# Mutating a helical minibinder against a loop of a DUF934 protein

The binder covered a surface loop of an alphaproteobacterial DUF934 domain-containing protein, where a glutamate and accessible backbone groups lay beside a nonpolar leucine–proline pair.

Target sequence: MSVIVTDAGFGPDGFNAGFAAPGEQLPGQGVDVPNDADVVAIFDTVKDAAVIRIPFPSSADGRGFSIASRLRDLGYKGTLRAQGHVIAEQYRKARGSGFDEVEIDDTLAARQPEPQWKPVQTQRYQSKFRRSA

Starting 75-residue minibinder: SEEEFEEQKQRLIRMMRRLQRELRRLRASRNAKSPRTQRKIRRIRRKLRRARRLIEKLMANPSDEAFEEVVEVLQ

Predicted starting complex, target first:
């Protein structure tokens, strides 16, 4: 069973349409984009997916952060999900790379309970400029 | 009618799901890396890509002609 981590904390996976490889997805399905994908080459194939999920086979493998950032740079508007071995200390980086949520299994959720995952929303220089502008 | 359209849409999705299952079968086979199996995989992937694009158009502007175009691609 997996847990979905967002700014709101832990929650169930509400996305039931399933995932397919790029170009093989049915209408409404999400897409599993590999962490070594040629994002430019596949973008037209995945850009309309409601959810793109990018694997993290270990916490030391940061390639998924680059994939997410490149998808956002190309204009992807849907939900980006990091899936696998993402630890609580990486949550802010995942959000900054463009991820909306993180999918972890029950083992990781037990090792790092929900309070460890809450993002820190402090800006270092907020007195120098307005955030909403 | 909207009920007929929804039935047709679900039929198309079932046809596409059958193609997804065939891809999984081909990739699990002992012949998965053979040129013949790879050609089959590429053909099915092309059908799914074309059908998906046509279904997007069908959803925006429903018509019997658009529906038949998707069926033709999936066959």
């Amino acid at each position: 069973m997996s847990v979905i981590v967002t700014d709101a904390g832990f929650g169930p996976d509400g996305f039931n349409a399933g995932f397919a490889a790029p170009g093989e997805q049915l209408p409404g399905q999400g897409v599993d984009v590999p962490n070594d994908a040629d994002v430019v080459a596949i973008f037209d194939t995945v850009k309309d997916a409601a959810v793109i999920r990018i694997p993290f086979p270990s916490s030391a493998d940061g390639r998924g952060f680059s994939i997410a950032s490149r998808l956002r740079d190309l204009g992807y508007k849907g939900t980006l999900r990091a899936q696998g071995h993402v630890i609580a200390e990486q949550y802010r980086k995942a959000r900054g790379s463009g991820f909306d949520e993180v999918e972890i299994d029950d083992t990781l959720a037990a090792r790092q309970p929900e309070p460890q995952w809450k993002p820190v929303q402090t800006q270092r220089y907020q007195s120098k400029f307005r955030r909403s502008a | 009618s909207e009920e007929e359209f929804e039935e047709q849409k679900q039929r198309l999705i079932r046809m596409m799901r059958r193609l997804q299952r065939e891809l999984r079968r081909l990739r699990a086979s002992r012949n998965a890396k053979s040129p013949r199996t790879q050609r089959k995989i590429r053909r099915i992937r092309r059908k799914l890509r074309r059908a998906r694009r046509l279904i997007e158009k069908l959803m925006a502007n429903p018509s019997d002609e658009a529906f038949e175009e998707v069926v033709e691609v999936l066959q």

All structures and mutational effects were inferred from computational predictions, not measured.

On binder helix 1, Met16 and Arg17 rested against target Leu26, while Gln20 hydrogen-bonded to target Gln29 and the Glu24 backbone. Binder Arg27 (helix 1) and Arg45 (helix 2) formed salt bridges with target Glu24. Further along helix 2, Arg52 hydrogen-bonded to the target backbone at Gly23 and Gln25, and Ile55 met target Pro27.

## Round 1: R27K/R45W/R52H/I55W

The R27K/R45W/R52H/I55W variant was predicted to be a far worse binder than the starting design. It could not be placed reliably, possibly because three arginines that made salt bridges or backbone hydrogen bonds were replaced together.

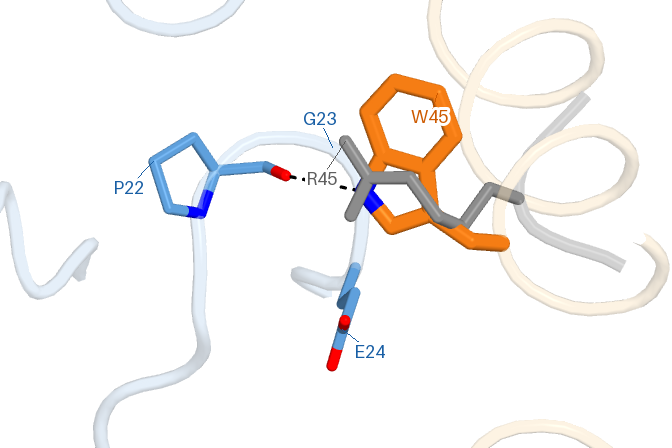
R45W beside target Pro22, Gly23 and Glu24, with the old side chain gray, the new one orange and target residues blue. Here and below, any dashes link polar atoms that lie close in one sampled model; the text counts only contacts that most of the models share.

## Round 2: R17Y/R45I/R52Q

The R17Y/R45I/R52Q mutations severely compromised predicted affinity. No dependable binding mode emerged. Isoleucine could not reproduce the salt bridge from binder Arg45, and glutamine may have been too short to replace Arg52 at the target backbone.

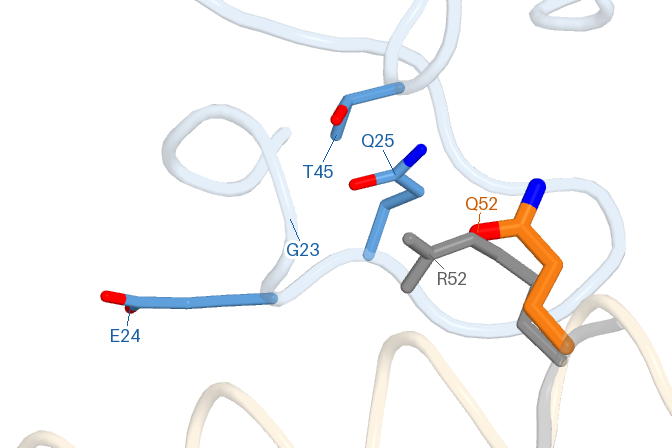
R52Q, overlaid on the earlier pose, near target Gly23, Glu24 and Gln25.

## Round 3: M16A/I55L/L58F

The binder bearing M16A/I55L/L58F was predicted to engage the target more tightly, and became the running best. The pose shifted: binder Ala16 kept only target Leu26, Leu55 reached both Leu26 and Pro27, and Phe58 made no persistent contact. Binder Ile13 gained target Ala17 and Gln29, and Arg17 hydrogen-bonded to the target Asn16 backbone. The smaller alanine may have let the helices resettle.

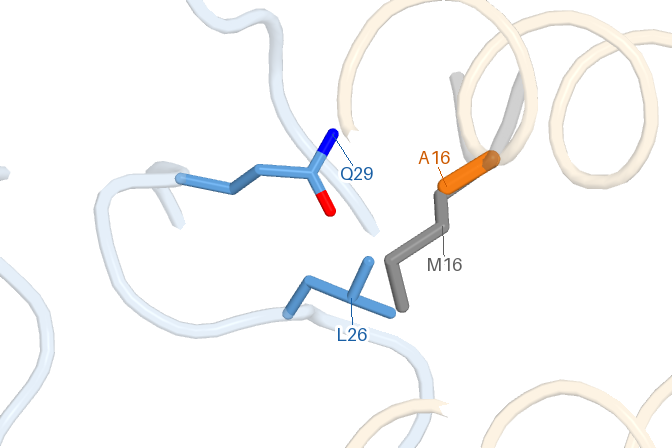
M16A near target Leu26 and Gln29, with the old binder overlaid on the new pose.

## Round 4: L19Y/R24K/R49L

The L19Y/R24K/R49L variant was modelled as a worse binder than the running best. Binder Leu49 leaned on target Glu24, whereas Tyr19 and Lys24 found no stable partner. The new contacts of binder Ile13 and the Arg17 hydrogen bond disappeared, perhaps outweighing that gain.

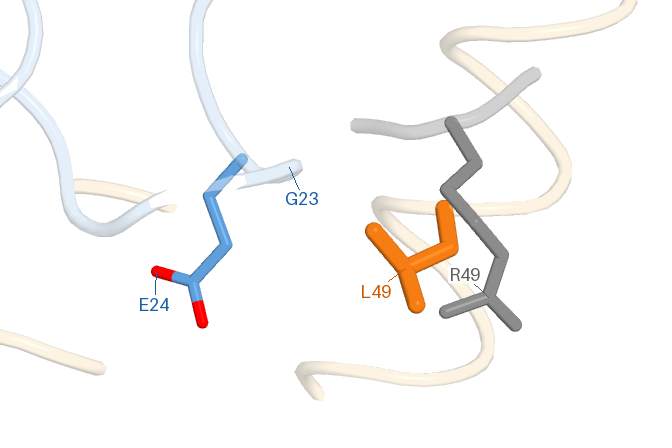
R49L beside target Gly23 and Glu24.

## Round 5: R17L/R24K/L54V

The R17L/R24K/L54V mutations lowered computed affinity. Binder position 17 traded its backbone hydrogen bond for packing against target Leu26, position 24 lost a faint contact with target Phe19, and Val54 stayed off the interface.

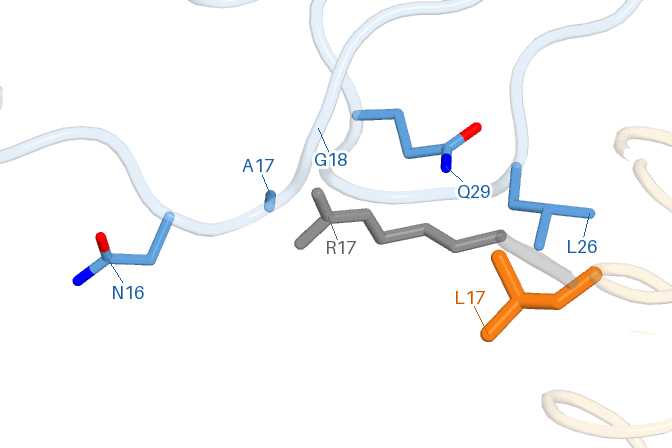
R17L among target Asn16, Ala17, Gly18 and Leu26.

## Round 6: R24Q/L48Y/R52L/L55F

The binder bearing R24Q/L48Y/R52L/L55F was expected to engage less tightly than the running best. Binder Tyr48 and Leu52 gathered around target Glu24, the tyrosine adding a backbone hydrogen bond. However, Phe55 kept target Pro27 without Leu26, and binder Ile13 lost its packing, which may have cost more.

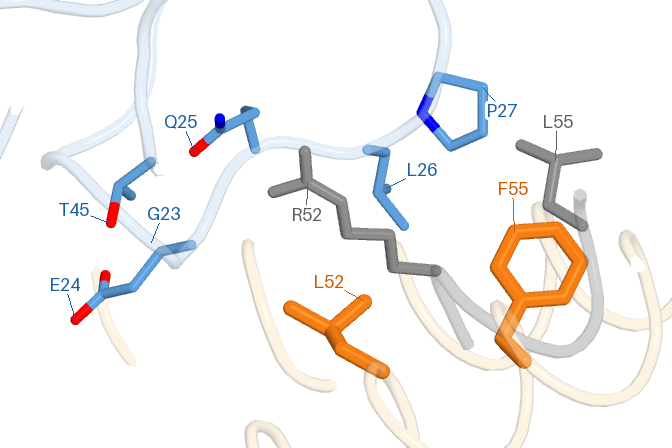
R52L/L55F near target Glu24, Leu26 and Pro27.

## Round 7: A16K/R17Q/L23F/A51V

The A16K/R17Q/L23F/A51V variant was a far worse predicted binder than the running best. Its placement was uncertain. A long, charged lysine probably fitted poorly where binder Ala16 had met target Leu26.

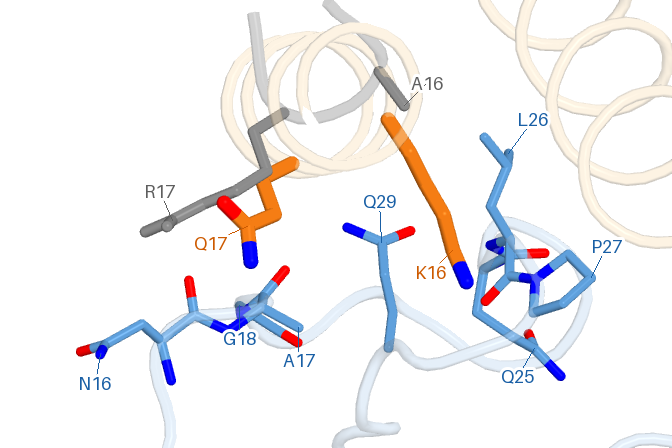
R17Q/A16K, overlaid on the earlier pose, near target Asn16 and Leu26.

## Round 8: A16L/R52H/L55Y/M59F

The A16L/R52H/L55Y/M59F mutations sharply reduced modelled affinity. Binder Leu16, Tyr55 and Phe59 all converged on target Pro27, and positions 16 and 55 left target Leu26. The added bulk may have driven the accompanying shift in pose.

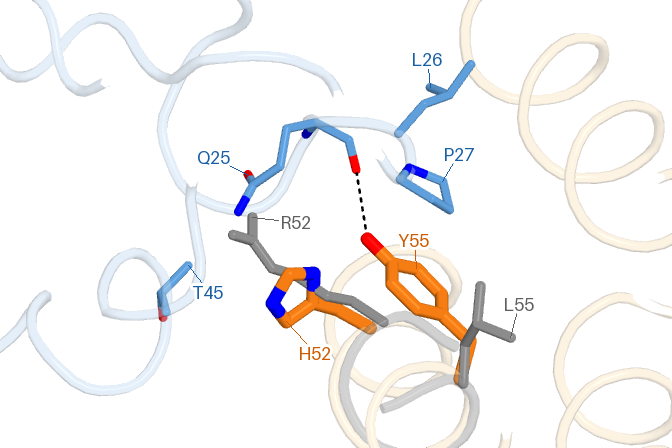
R52H/L55Y near target Gln25 and Pro27, with the old binder overlaid on the new pose.

## Round 9: R45Q/L48F/R49H/L74V

With R45Q/L48F/R49H/L74V, the binder was predicted to hold the target far less tightly. Neutral Gln45 gave up the salt bridge to target Glu24. Binder Phe48 covered target Glu24 and Leu26, apparently without compensating.

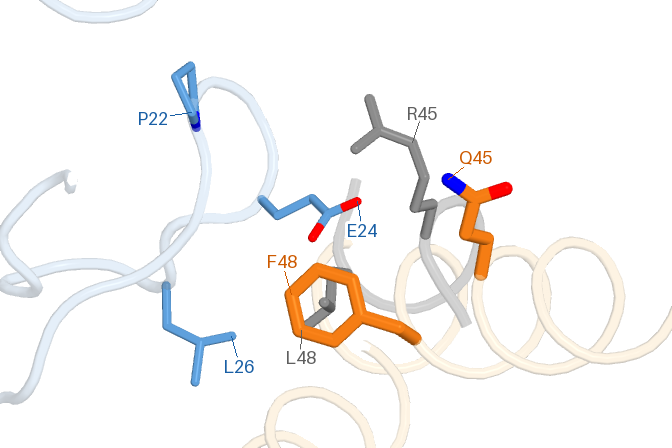
L48F/R45Q beside target Pro22, Glu24 and Leu26.

## Round 10: R17L/R49L/L54V/E56I

The R17L/R49L/L54V/E56I variant was a better predicted binder and became the running best. Binder Leu17, Leu49 and Ile56 lay against target Leu26, Glu24 and Pro27, respectively, and binder Arg52 added packing. Nonpolar side chains plausibly suited these carbon surfaces better than the charged originals. Only E56I was untried, but the other mutations had previously been accompanied by R24K, so none could be credited alone.

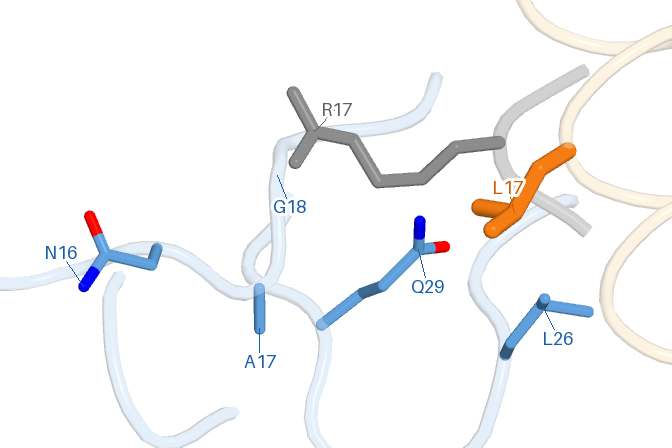
R17L near target Asn16, Leu26 and Gln29.

## Round 11: R27N/R45H/R52H

The R27N/R45H/R52H mutations greatly weakened predicted affinity. No reliable complex formed in the model. The shorter, largely neutral replacements presumably could neither pair with the charge of target Glu24 nor reach the loop backbone.

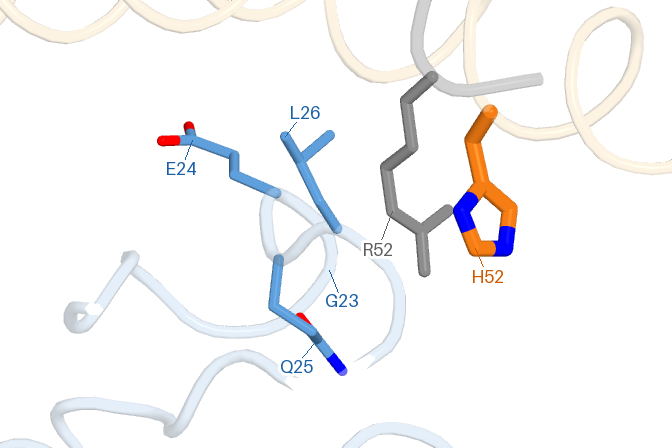
R52H, overlaid on the earlier pose, beside target Gly23 through Leu26.

## Round 12: A16S/Q20R/R52Y/I56V

The binder bearing A16S/Q20R/R52Y/I56V was computed to engage far less tightly than the running best. In a shifted pose, binder Tyr52 and Val56 still touched target Pro27, but Ser16 only grazed target Leu26. Binder positions 20 and 52 lost their backbone hydrogen bonds, suggesting that packing was a poor substitute.

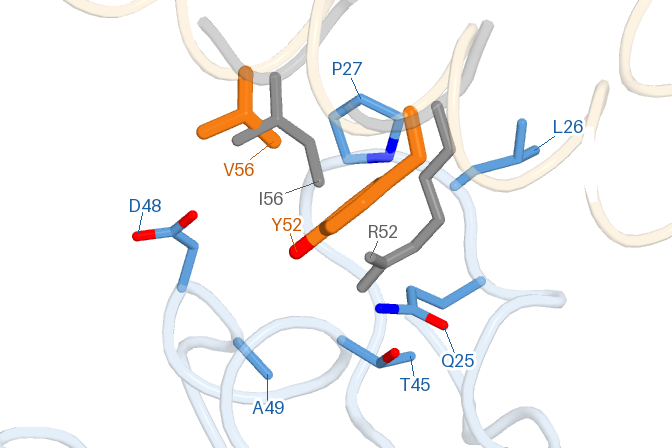
R52Y/I56V near target Gln25, Pro27 and Asp48, with the old binder overlaid on the new pose.

## Round 13: L17I/R27G/L55V

The L17I/R27G/L55V variant was modelled as a far worse binder. Although binder Val55 contacted target Leu26 and Pro27, Ile17 slipped off Leu26, and Gly27 lost the salt bridge to target Glu24. Glycine may also have loosened helix 1.

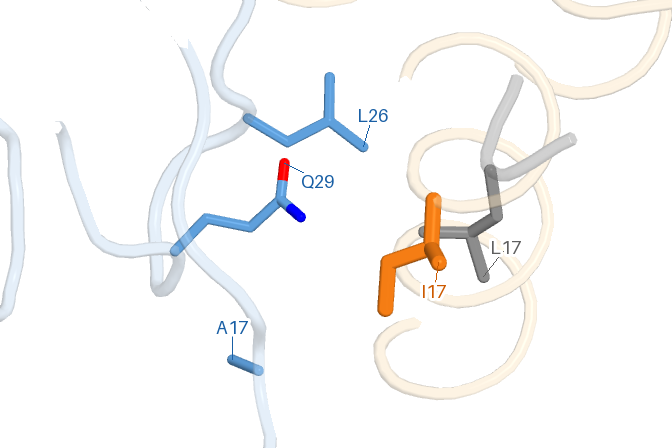
L17I near target Ala17, Leu26 and Gln29.

## Round 14: L49F/R52D/I56M

The L49F/R52D/I56M mutations severely compromised expected affinity. The binding geometry was unresolved. Aspartate could not donate the hydrogen bonds of binder Arg52 and may have repelled target Glu24.

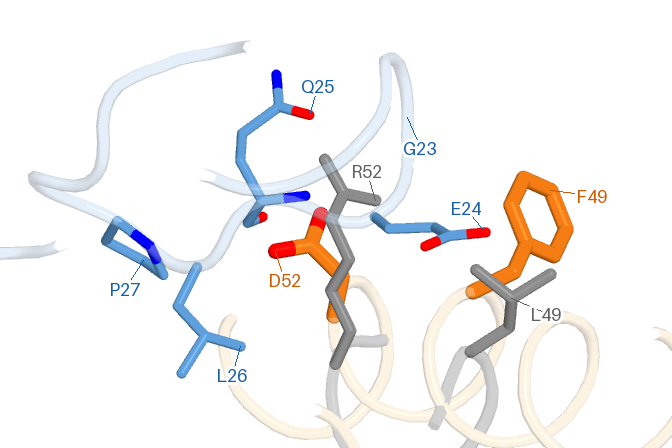
R52D/L49F, overlaid on the earlier pose, beside target Gly23 through Pro27.

## Round 15: R45Y/L48V/L49M

The binder bearing R45Y/L48V/L49M was predicted to engage about as tightly as the running best, and was not kept. Binder Tyr45 and Met49 stayed against target Glu24, although one salt bridge vanished and Val48 scarcely reached it. Closer contact of binder Leu55 with target Leu26 and Pro27 may have compensated.

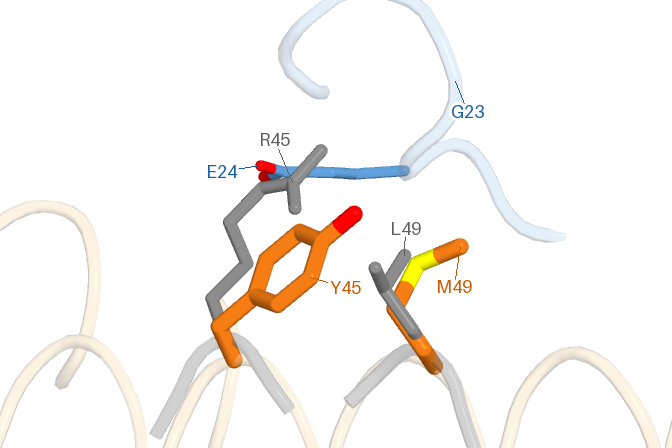
L49M/R45Y beside target Gly23 and Glu24.

## Round 16: R24D/R27E/L48K

The R24D/R27E/L48K variant was a far worse predicted binder than the running best. It had no trustworthy placement. Charge reversal at binder position 27 probably turned attraction to target Glu24 into repulsion, which Lys48 apparently did not offset.

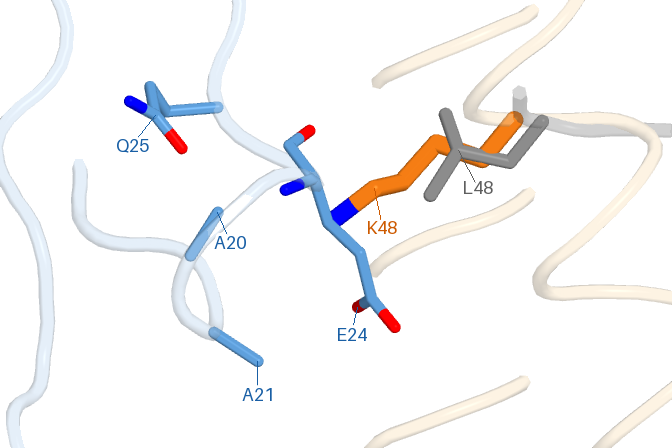
L48K, overlaid on the earlier pose, near target Glu24 and Gln25.

## What the predictions favored

The best design came from round 10. It carried M16A/R17L/R49L/L54V/I55L/E56I/L58F and was predicted to bind far better than the start.

Final sequence: SEEEFEEQKQRLIRMALRLQRELRRLRASRNAKSPRTQRKIRRIRRKLLRARRVLIKFMANPSDEAFEEVVEVLQ

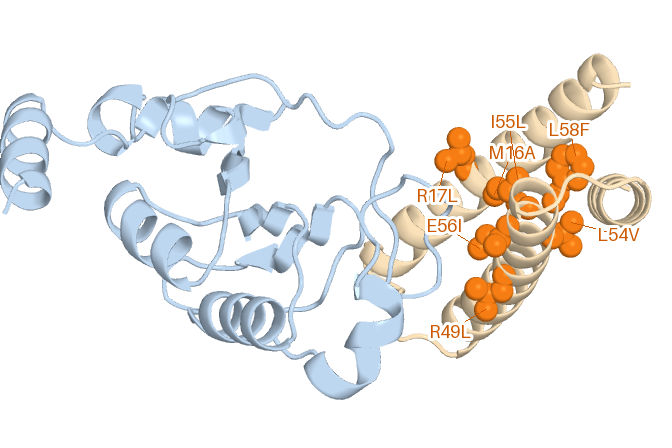
The final complex, with the target pale blue, the binder pale orange and side chains differing from the start as orange spheres.

The predictions favored a polar grip on the loop: binder Arg27 paired with target Glu24, Arg52 bonded to the target Gly23 and Gln25 backbone, and Gln20 bridged target Glu24 and Gln29. Every variant replacing one of these three fared worse, although always alongside other mutations. Binder Arg45 supplied a second salt bridge, but tyrosine was tolerated there in one combination.

Around this grip, the models preferred nonpolar binder residues: a small Ala16 and Leu17 against target Leu26, Leu48 and Leu49 along target Glu24, and Ile56 and Met59 over target Pro27. They disfavored combinations that enlarged binder position 16, put aromatics at 55, or brought acidic side chains near target Glu24.